The target was a bacterial Protein NO VEIN C-terminal domain-containing protein.

Target sequence: MPLPEALRGDSWTKYTARTVLPLIIWCAKNGKTITYGQLDREIVNRGWGHHVMAVQYGHPAGTIGDALIETEEEWEDSIPPLNALIVNQTTQVPGDGVNWYLERYAEPEGHVDDMSLDEKRAIVEEVHADIFSYEYWDDLLEEYGLEPLDDGIEEDDQDDDEISKPTRGGWSDEAESEEHKRLKEFIANNPEAVGLEKGSKKGIVEYLFPSSDKADVVFKNGSKYLGVEVKSLISNDDDINRGIFQCVKYQSLLRAEQKALMLPPNARAVLVVERKLPSGLQNLSDILGIKVIIHQVNK

Starting minibinder sequence: MLDKQDVIALFLGAILFDEDLPEKVLSMSGSDEEERKLVKKLYKELKEEIKKNGIEDIIEIAKTVVKFVKEVFD

The predicted pose of the binder on its target:
């Protein structure tokens, strides 16, 4: 039995999409939605995989949507976008990566990306009703060579964010963040300050990784990625020490992103400081292979 | 799929900064279960070696991680 091309392969995304598909179909057949956090908890509890950040399940969700489109073409019949059944716990609608699938299926006036939450919710409710009433989910599983799930989810009122509470609330928490914010925005707008060529794209400020980590600035120029950690003049030696390891993290996460996109995993991260480092910190950065750039505001 | 340089960076980052870094990177790159198990096993062995030898200095930890990974991959 042939899998759709979207589901073929050994990547985490492809494996996860195939593995959870019977679970999401069980939810469809029982009139239930599932949150991104519930999906992760089910995967771990069933021994299907290790814990990952909930935001990463957008990738398998998109893969499921693509697989259904391939099957739609083969069956010459509409299949509701099952990936819309995976929802955010707070809003109870799917993430924005599903918006294209909703548009394609429901054909609303305008783009779902431009809708209010209430407008999107109305569309999602109609799509969910079609998912719950669709009678050929078992035929889909058989076509894909997947076994139906005989024990489904239990009611789960666990908070998707319960394990890690945000310690950083609003943007007004940090007086020091104003100096840091200014430097970060300057670097993002001035790629040459970090050794990039004239005409390079401006950096993305507060770049969010799927892991929920953030980098101060990320530059993407074709297949070449550069992460930047900034430390303003008011940063002490402990802050700079942490910044060096943040660069190690950004470099590793960017290279992982490149591997997932089938790009050369050549990403680098650099530390931008406004003063010369003590020899101990410079030695540490050298050992870790992290380039340090001294940005002097006054010459 | 992970090369030697990547593994060094992951283990140093995990020991010195973010214990979850290897899992984050492996999840993002779509690594298979066998690769995840291998990396987890190697990381556990490395931590035991550092603890057994009483290594506390950051530079000596970095040298130890580099040596460990080179021996495993060479």
């Amino acid at each position: 039995m042939p899998l759709p091309e979207a589901l073929r392969g050994d990547s985490w995304t492809k494996y996860t999409a195939r593995t959870v598909l019977p679970l999401i179909i069980w939810c469809a057949k029982n009139g239930k939605t599932i949150t991104y956090g519930q999906l992760d908890r089910e995967i771990v509890n069933r021994g299907w995989g290790h814990h990952v950040m909930a935001v990463q399940y957008g990738h398998p969700a998109g893969t499921i949507g693509d697989a259904l489109i391939e099957t739609e073409e083969e069956w010459e019949d509409s299949i509701p976008p099952l990936n819309a059944l995976i929802v955010n716990q707070t809003t109870q609608v799917p993430g924005d990566g599903v918006n294209w699938y909703l548009e394609r299926y429901a054909e609303p006036e305008g783009h779902v990306d431009d809708m209010s939450l209430d407008e999107k919710r109305a569309i999602v409710e109609e799509v969910h009703a079609d998912i719950f009433s669709y009678e050929y989910w078992d035929d889909l599983l058989e076509e894909y060579g997947l076994e139906p799930l005989d024990d489904g989810i239990e009611e789960d009122d666990q908070d998707d964010d319960e394990i890690s509470k945000p310690t950083r609330g609003g943007w007004s928490d940090e007086a020091e963040s104003e100096e840091h914010k200014r430097l970060k925005e300057f670097i993002a707008n001035n790629p040459e300050a970090v050794g990039l060529e004239k005409g390079s794209k401006k950096g993305i400020v507060e770049y969010l990784f799927p892991s929920s980590d953030k980098a101060d600035v990320v530059f993407k120029n074709g297949s070449k990625y550069l992460g930047v950690e900034v430390k303003s003049l008011i940063s002490n030696d402990d802050d700079i020490n942490r910044g060096i390891f943040q660069c190690v993290k950004y470099q590793s996460l960017l290279r992982a992103e490149q591997k997932a996109l089938m790009l050369p995993p050549n990403a680098r991260a650099v530390l931008v400081v406004e003063r010369k480092l003590p020899s101990g910190l410079q030695n540490l950065s050298d050992i870790l292979g992290i380039k340090v750039i001294i940005h002097q505001v006054n010459k | 799929m992970l090369d030697k340089q990547d593994v060094i960076a992951l283990f140093l980052g995990a020991i010195l900064f973010d214990e979850d870094l290897p899992e984050k990177v492996l999840s993002m790159s779509g690594s298979d279960e066998e690769e995840r198990k291998l990396v987890k096993k190697l990381y556990k062995e490395l931590k035991e070696e550092i603890k057994k030898n009483g290594i506390e200095d950051i530079i000596e930890i970095a040298k130890t991680v580099v040596k460990f990974v080179k021996e495993v991959f060479d």

Nothing was measured in a lab: every structure and outcome below was a computational prediction.

## Variant 1: L21Q and D32H

The L21Q and D32H variant was compared with the starting design, and its predicted binding was judged far worse. The binder's L21 had rested against the target's K249 and L253, while its D32 had no stable contact. The variant could not be placed reliably on the target. Making a hydrophobic contact polar was the likelier cause, though neither substitution was tested alone. Both were dropped.

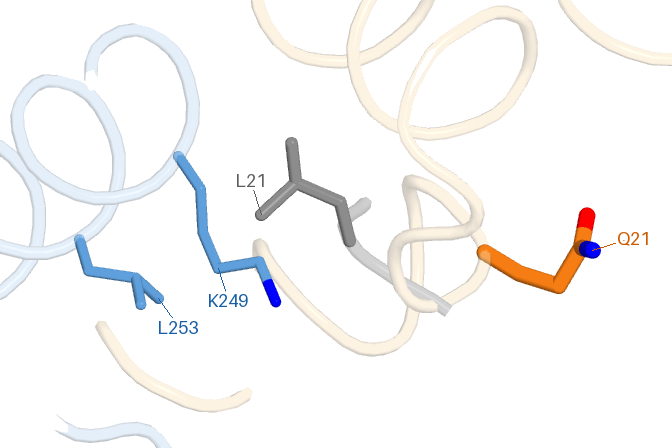
L21Q beside the target's K249 and L253, with the old side chain gray, the new one orange and target residues blue. Throughout, dashed lines are the polar contacts of just the one model drawn; the discussion ignores those that don't recur across predictions.

## Variant 2: L21T, I58V and I59F

With L21T, I58V and I59F in place, the modelled binder fell far short of the starting design. The binder's I58 had grazed the target's F245 and L284, and I59 had leaned on the target's I287. No dependable binding mode emerged. Shortening two side chains while enlarging a third may have spoiled the fit, and none was kept.

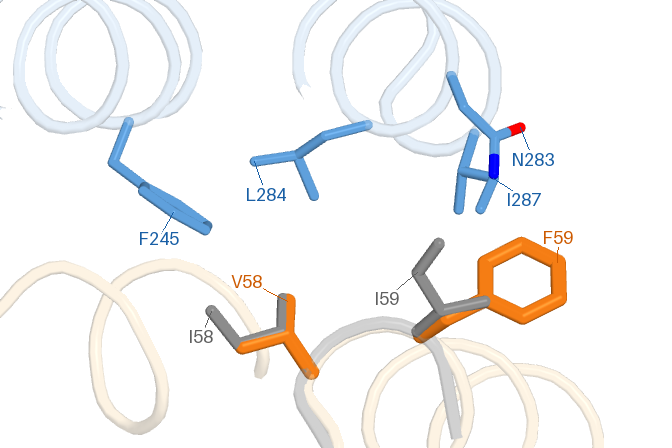
I59F and I58V near the target's F245, N283, L284 and I287.

## Variant 3: M28L

M28L was predicted to weaken binding and was set aside. The binder's M28 had nestled among the target's P210, L253 and E257, but with leucine the binder's placement became uncertain. Since leucine is also hydrophobic, this site probably depended on methionine's longer, unbranched, flexible shape.

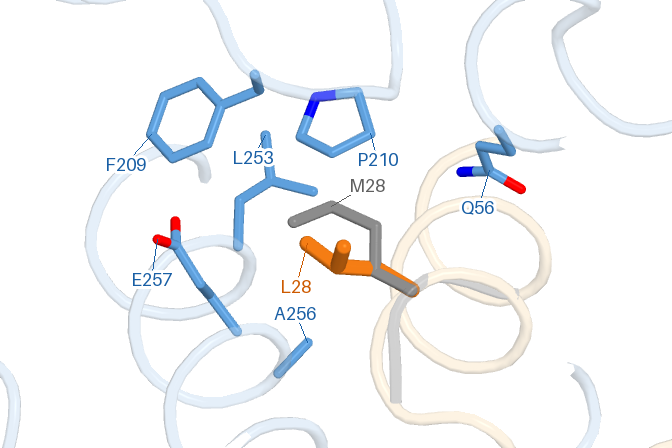
M28L among target residues including P210, L253, A256 and E257.

## Variant 4: E23S and M28G

Once E23S and M28G were introduced, the binder was expected to hold the target far more loosely, so the starting design stood. No clear bound arrangement remained. The binder's E23 had made no lasting contact, which cast suspicion on M28G: glycine removes the packing side chain and also tends to destabilize helices.

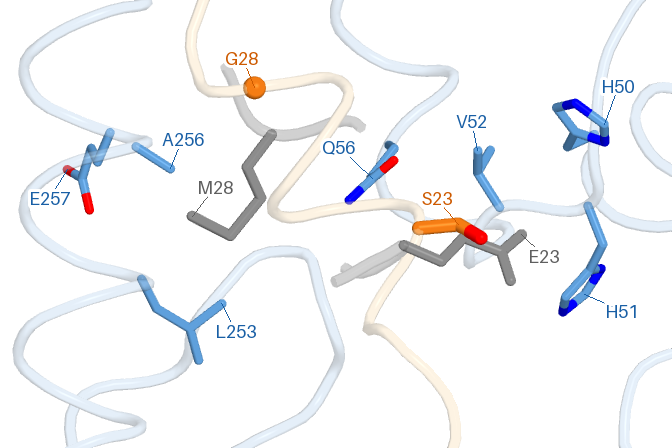
M28G and E23S with target residues including H51, L253, A256 and E257.

## Variant 5: L16Y, M28D and S29E

The L16Y, M28D and S29E variant was judged far worse than the starting design in predicted binding and was discarded. The binder's L16 had touched the target's F245, and its S29 had met the target's A256 and K259. The new contacts could not be established. Aspartate at binder position 28 would have put a negative charge beside the target's hydrophobic L253 and acidic E257, a plausible penalty.

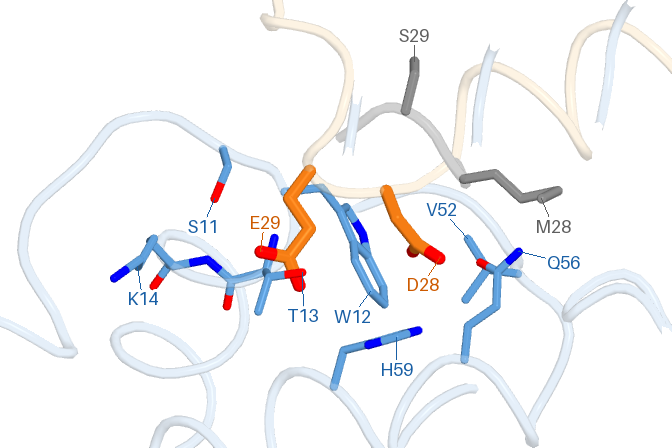
M28D and S29E with target residues including W12, K14, V52 and Q56.

## Variant 6: F17Y and K24E

With F17Y and K24E, the binder was predicted to underperform the starting design badly, and neither was retained. Its F17 had lain against the target's F245, Q246 and K249, while its K24 had formed a salt bridge with the target's D213. The variant found no convincing position. Reversing the charge could have turned that attraction into repulsion, and tyrosine's hydroxyl may have been hard to bury.

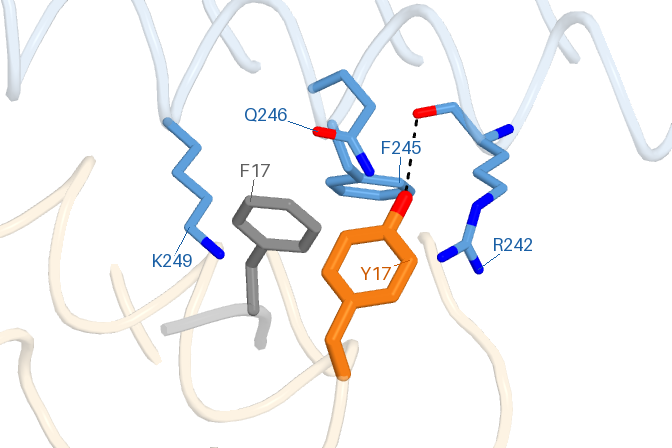
F17Y beside the target's R242, F245, Q246 and K249.

## Variant 7: L16F

In the computational screen, L16F was predicted to strengthen binding, and it became the best design so far. Like leucine, phenylalanine met the target's F245, but it offered a larger, aromatic surface. The binder shifted, bringing its F17 against the target's R242, I58 against the target's L284 and K63 against the target's I287. Both aromatic packing and this reseating may have helped.

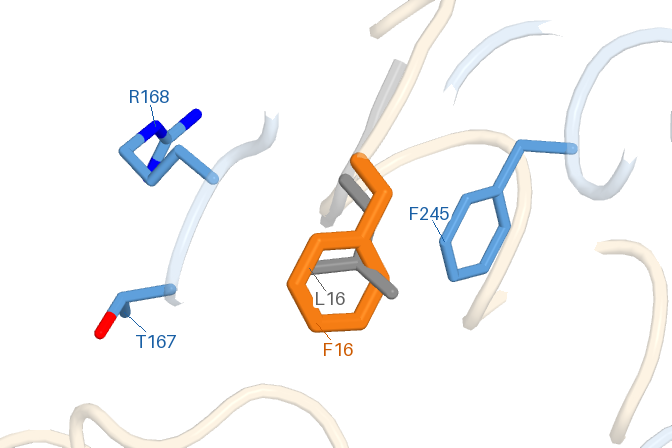
L16F with the target's F245, T167 and R168.

## Variant 8: L2Y, V25S and D57S

After L2Y, V25S and D57S were added, computed binding was far looser, leaving the L16F design ahead. The binder's V25 had sat against the target's S252, whereas its L2 had only brushed the target's K259 and its D57 had no regular partner. No trustworthy complex was obtained. Serine's smaller, polar side chain may have given up useful packing at position 25.

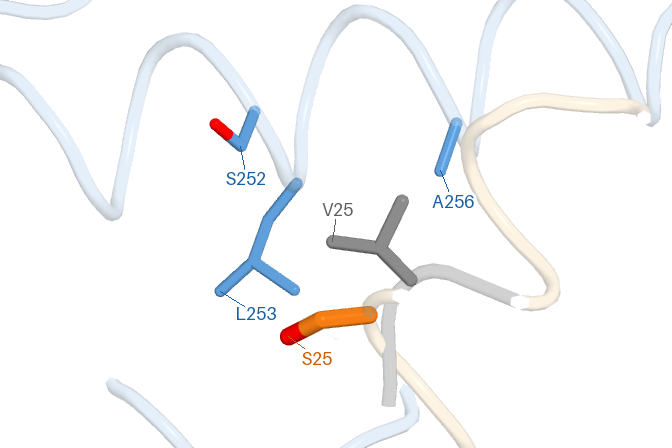
V25S near the target's S252, L253 and A256.

## Variant 9: Q5E

The Q5E variant was weighed against the best design so far, and its predicted binding was worse, so it was passed over. The binder's Q5 had no consistent contact. Glutamate just reached the target's R255 without forming a salt bridge, and the binder shifted. These contacts did not explain the loss.

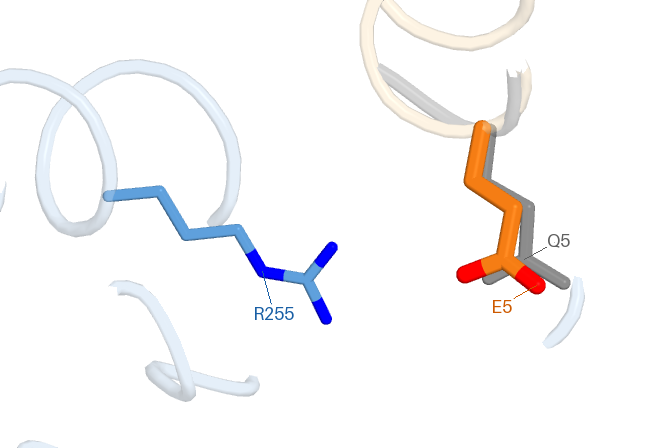
Q5E near the target's R255.

## Variant 10: Q5E, F17L and I58Q

With Q5E, F17L and I58Q in place, the binder was predicted to outbind the best design so far by a wide margin. All three were carried forward with L16F. The binder's L17 kept phenylalanine's target partners, R242, F245, Q246 and K249, so a ring was not required there. Its Q58 still lay against the target's F245 and L284 and added a hydrogen bond to the target's N241, illustrating how glutamine can pack with its stem and bond with its tip.

The binder's E5 again only skimmed the target's R255. Because Q5E alone had hurt, the gain probably involved F17L, I58Q or both.

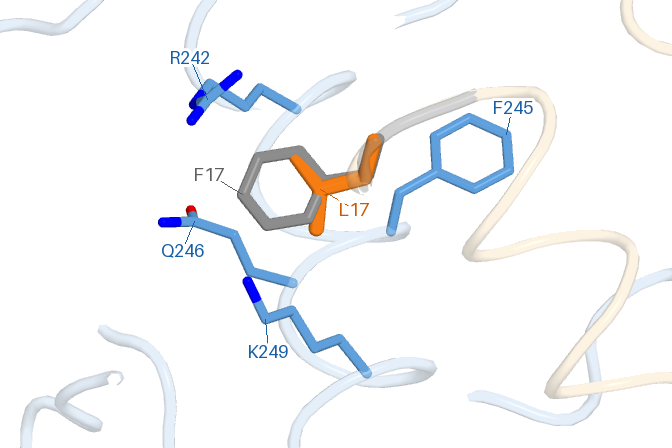
F17L beside the target's R242, F245, Q246 and K249.

## Variant 11: L10T and D57L

Together, L10T and D57L were predicted to weaken binding sharply and were rejected. Binder position 10 still grazed the target's S252, and position 57 still had no steady partner. Elsewhere, the binder's D3 gained a salt bridge to the target's R255, while its I15, E19 and V25 lost the target's M53, H51 and L253, respectively. The contacts offered no clear reason for so large a drop.

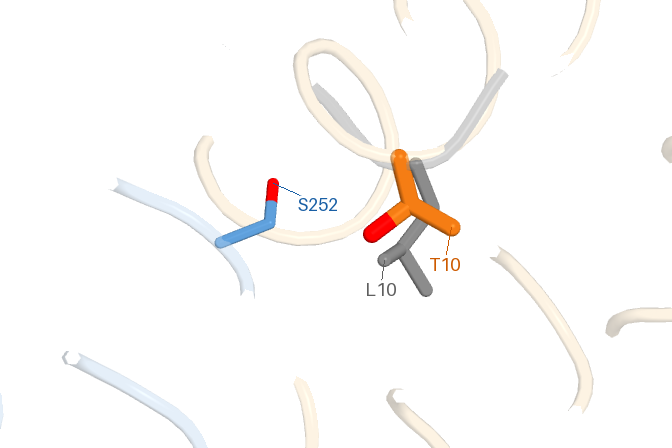
L10T near the target's S252.

## Variant 12: E19D, E56M and I59W

Once it carried E19D, E56M and I59W, the binder was expected to bind more loosely, and the variant was dropped. Its I59 had touched the target's N283, L284 and I287, but tryptophan kept only I287, perhaps being too bulky to settle in. The binder's shorter D19 lost the target's H51, and position 56 stayed out of contact. The binder also shifted, parting its I15 and K47 from the target's M53 and D161.

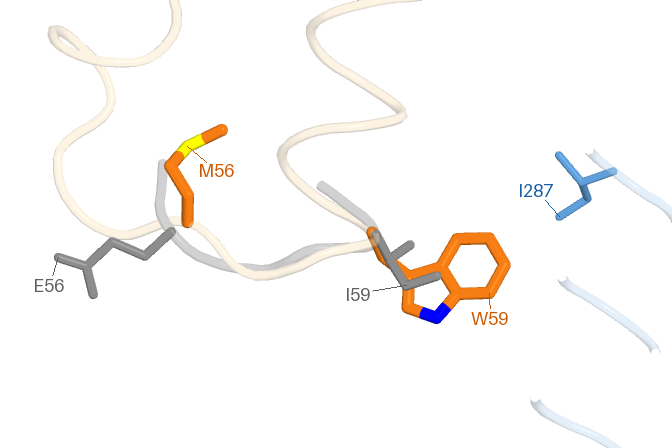
I59W and E56M, shown with the target's I287.

## Variant 13: K24L and V25F

The K24L and V25F variant was judged far worse in computed binding than the best design so far and went no further. Its position on the target was unresolved. Leucine could not replace the salt bridge from the binder's K24 to the target's D213. Phenylalanine may also have crowded the target's S252, L253 and A256, where valine had fitted.

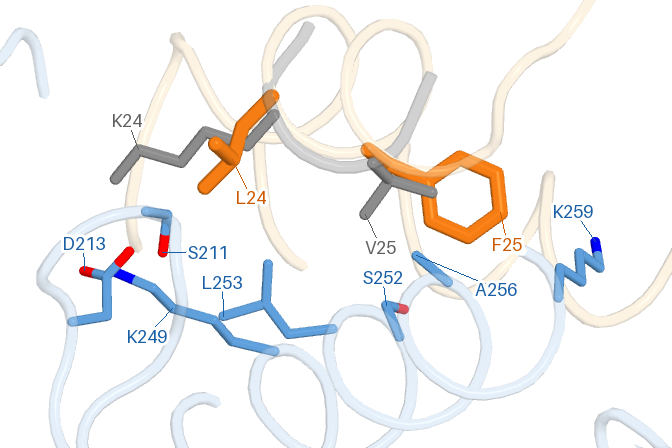
K24L and V25F with target residues including D213, K249, S252 and L253.

## Variant 14: M1L, D18S and E19M

With M1L, D18S and E19M, the modelled binder trailed far behind the best design so far, which was retained. The binder's M1 had brushed the target's K259, its E19 had touched the target's H51, and its D18 had formed a salt bridge with the target's K249. No reliable arrangement emerged, possibly because uncharged serine could not maintain that bridge.

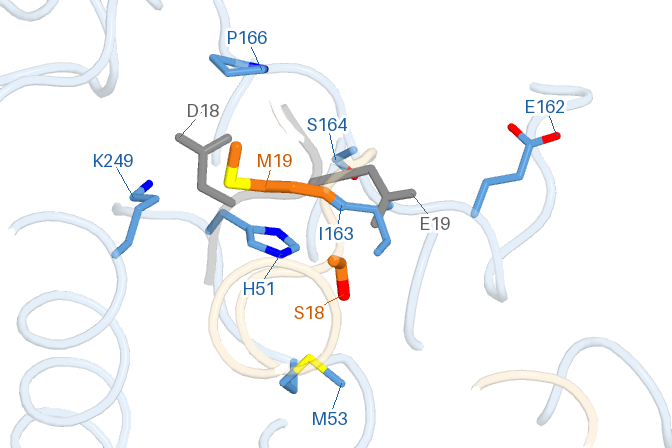
E19M and D18S with target residues including H51, M53 and K249.

## Variant 15: D6Q and D18E

D6Q and D18E were jointly predicted to weaken binding greatly, and neither was kept. Neutral glutamine at binder position 6 lost the salt bridges to the target's R255 and K259. Glutamate at position 18 kept its charge yet lost the target's K249, suggesting that length mattered too. The binder shifted and shed contacts with the target's H51, M53 and E257, though the broken salt bridges seemed the likelier cause.

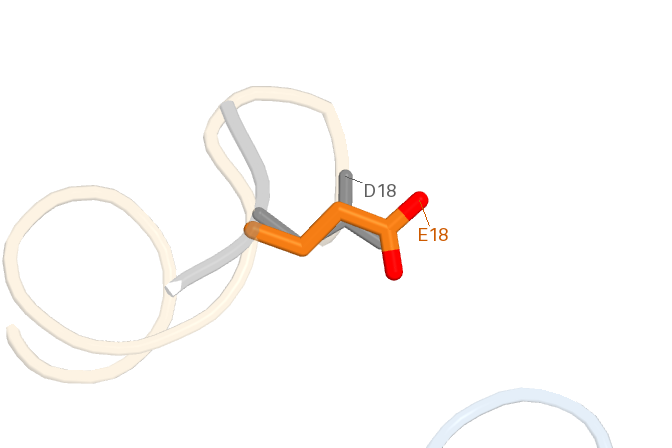
D18E, with no target residue near enough to be drawn.

## Variant 16: E19P and V66I

Once E19P and V66I were introduced, the binder was expected to hold the target more tightly, and both were carried forward. Its P19 gave up the target's H51, while its I66 lightly touched the target's I287. The binder shifted, its D3 gained a salt bridge to the target's R255, and its I15, V25 and K47 lost target contacts.

Much the same exchange had accompanied the decline in variant 11, so it did not explain this gain. Proline may have stiffened the binder's loop in a useful shape, but it was not tested alone.

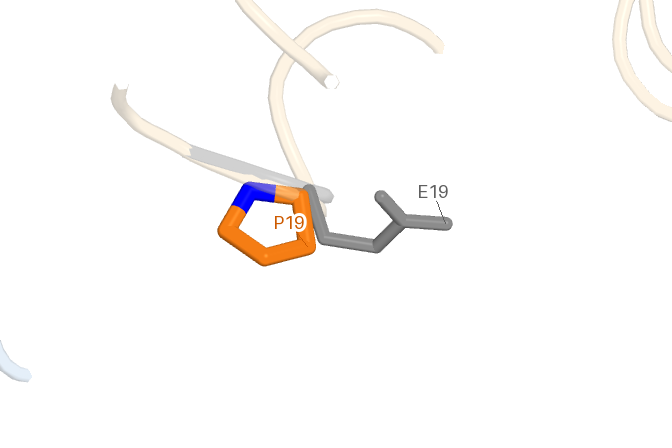
E19P, with no target residue within drawing range.

## Variant 17: M28N and K63Q

The M28N and K63Q variant was compared with the best design so far, and its predicted binding was far worse, so it was discarded. The binder took up a different orientation. Its residue 28 left the target's P210, L253, A256 and E257 for I287, while its residue 63 moved from the edge of the target's I287 to graze P210 and S211. Losing methionine as an anchor plausibly allowed this rearrangement.

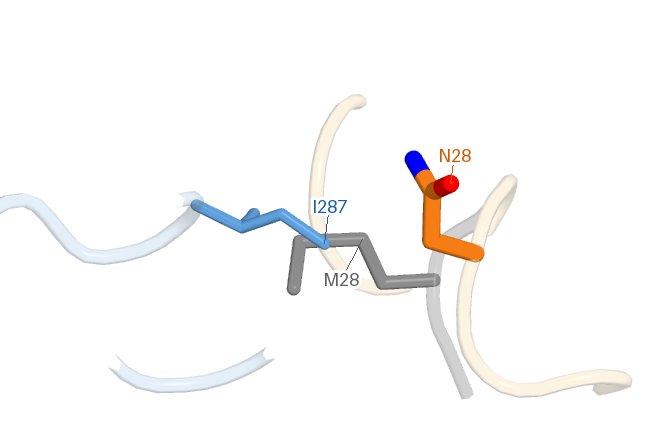
M28N near the target's I287.

## What the predictions favored

Variant 16 was the best design overall, with far better predicted binding than the start. It carried Q5E, L16F, F17L, E19P, I58Q and V66I.

Final sequence: MLDKEDVIALFLGAIFLDPDLPEKVLSMSGSDEEERKLVKKLYKELKEEIKKNGIEDQIEIAKTVIKFVKEVFD

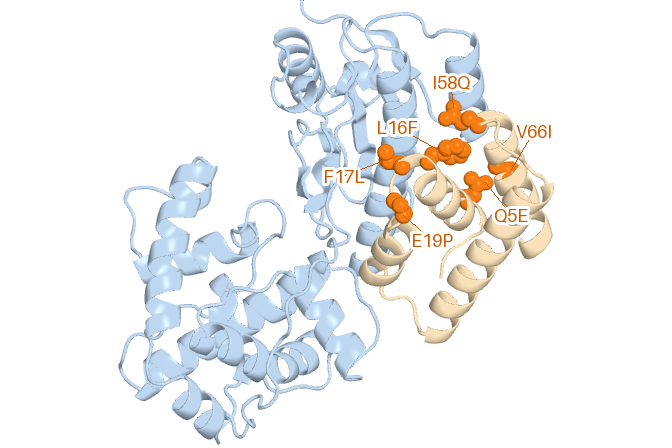
The final complex, with the target pale blue, the binder pale orange and side chains that differ from the start as orange spheres.

The predictions favored closely fitted hydrophobic side chains against the target's helices. Around the target's F245, this meant an aromatic residue at binder position 16, with leucine sufficient at 17. Glutamine at 58 combined packing with a hydrogen bond to the target's N241. The binder's L12 and I59 covered the target's L284, I287 and L288, while its L21, V25 and M28 lined the target's stretch from K249 to E257. Methionine appeared especially suited to position 28, where every variant that replaced it fared worse.

Around this packing, the favored designs kept complementary charges: binder D3 and D6 toward target R255, D6 also toward target K259, D18 toward target K249, and K24 toward target D213. Although most substitutions were tested in groups, the predictions argued against disturbing the salt bridges at binder positions 6, 18 and 24, placing polar side chains at 21, 25 or 28, and putting bulky aromatic rings at 25 or 59.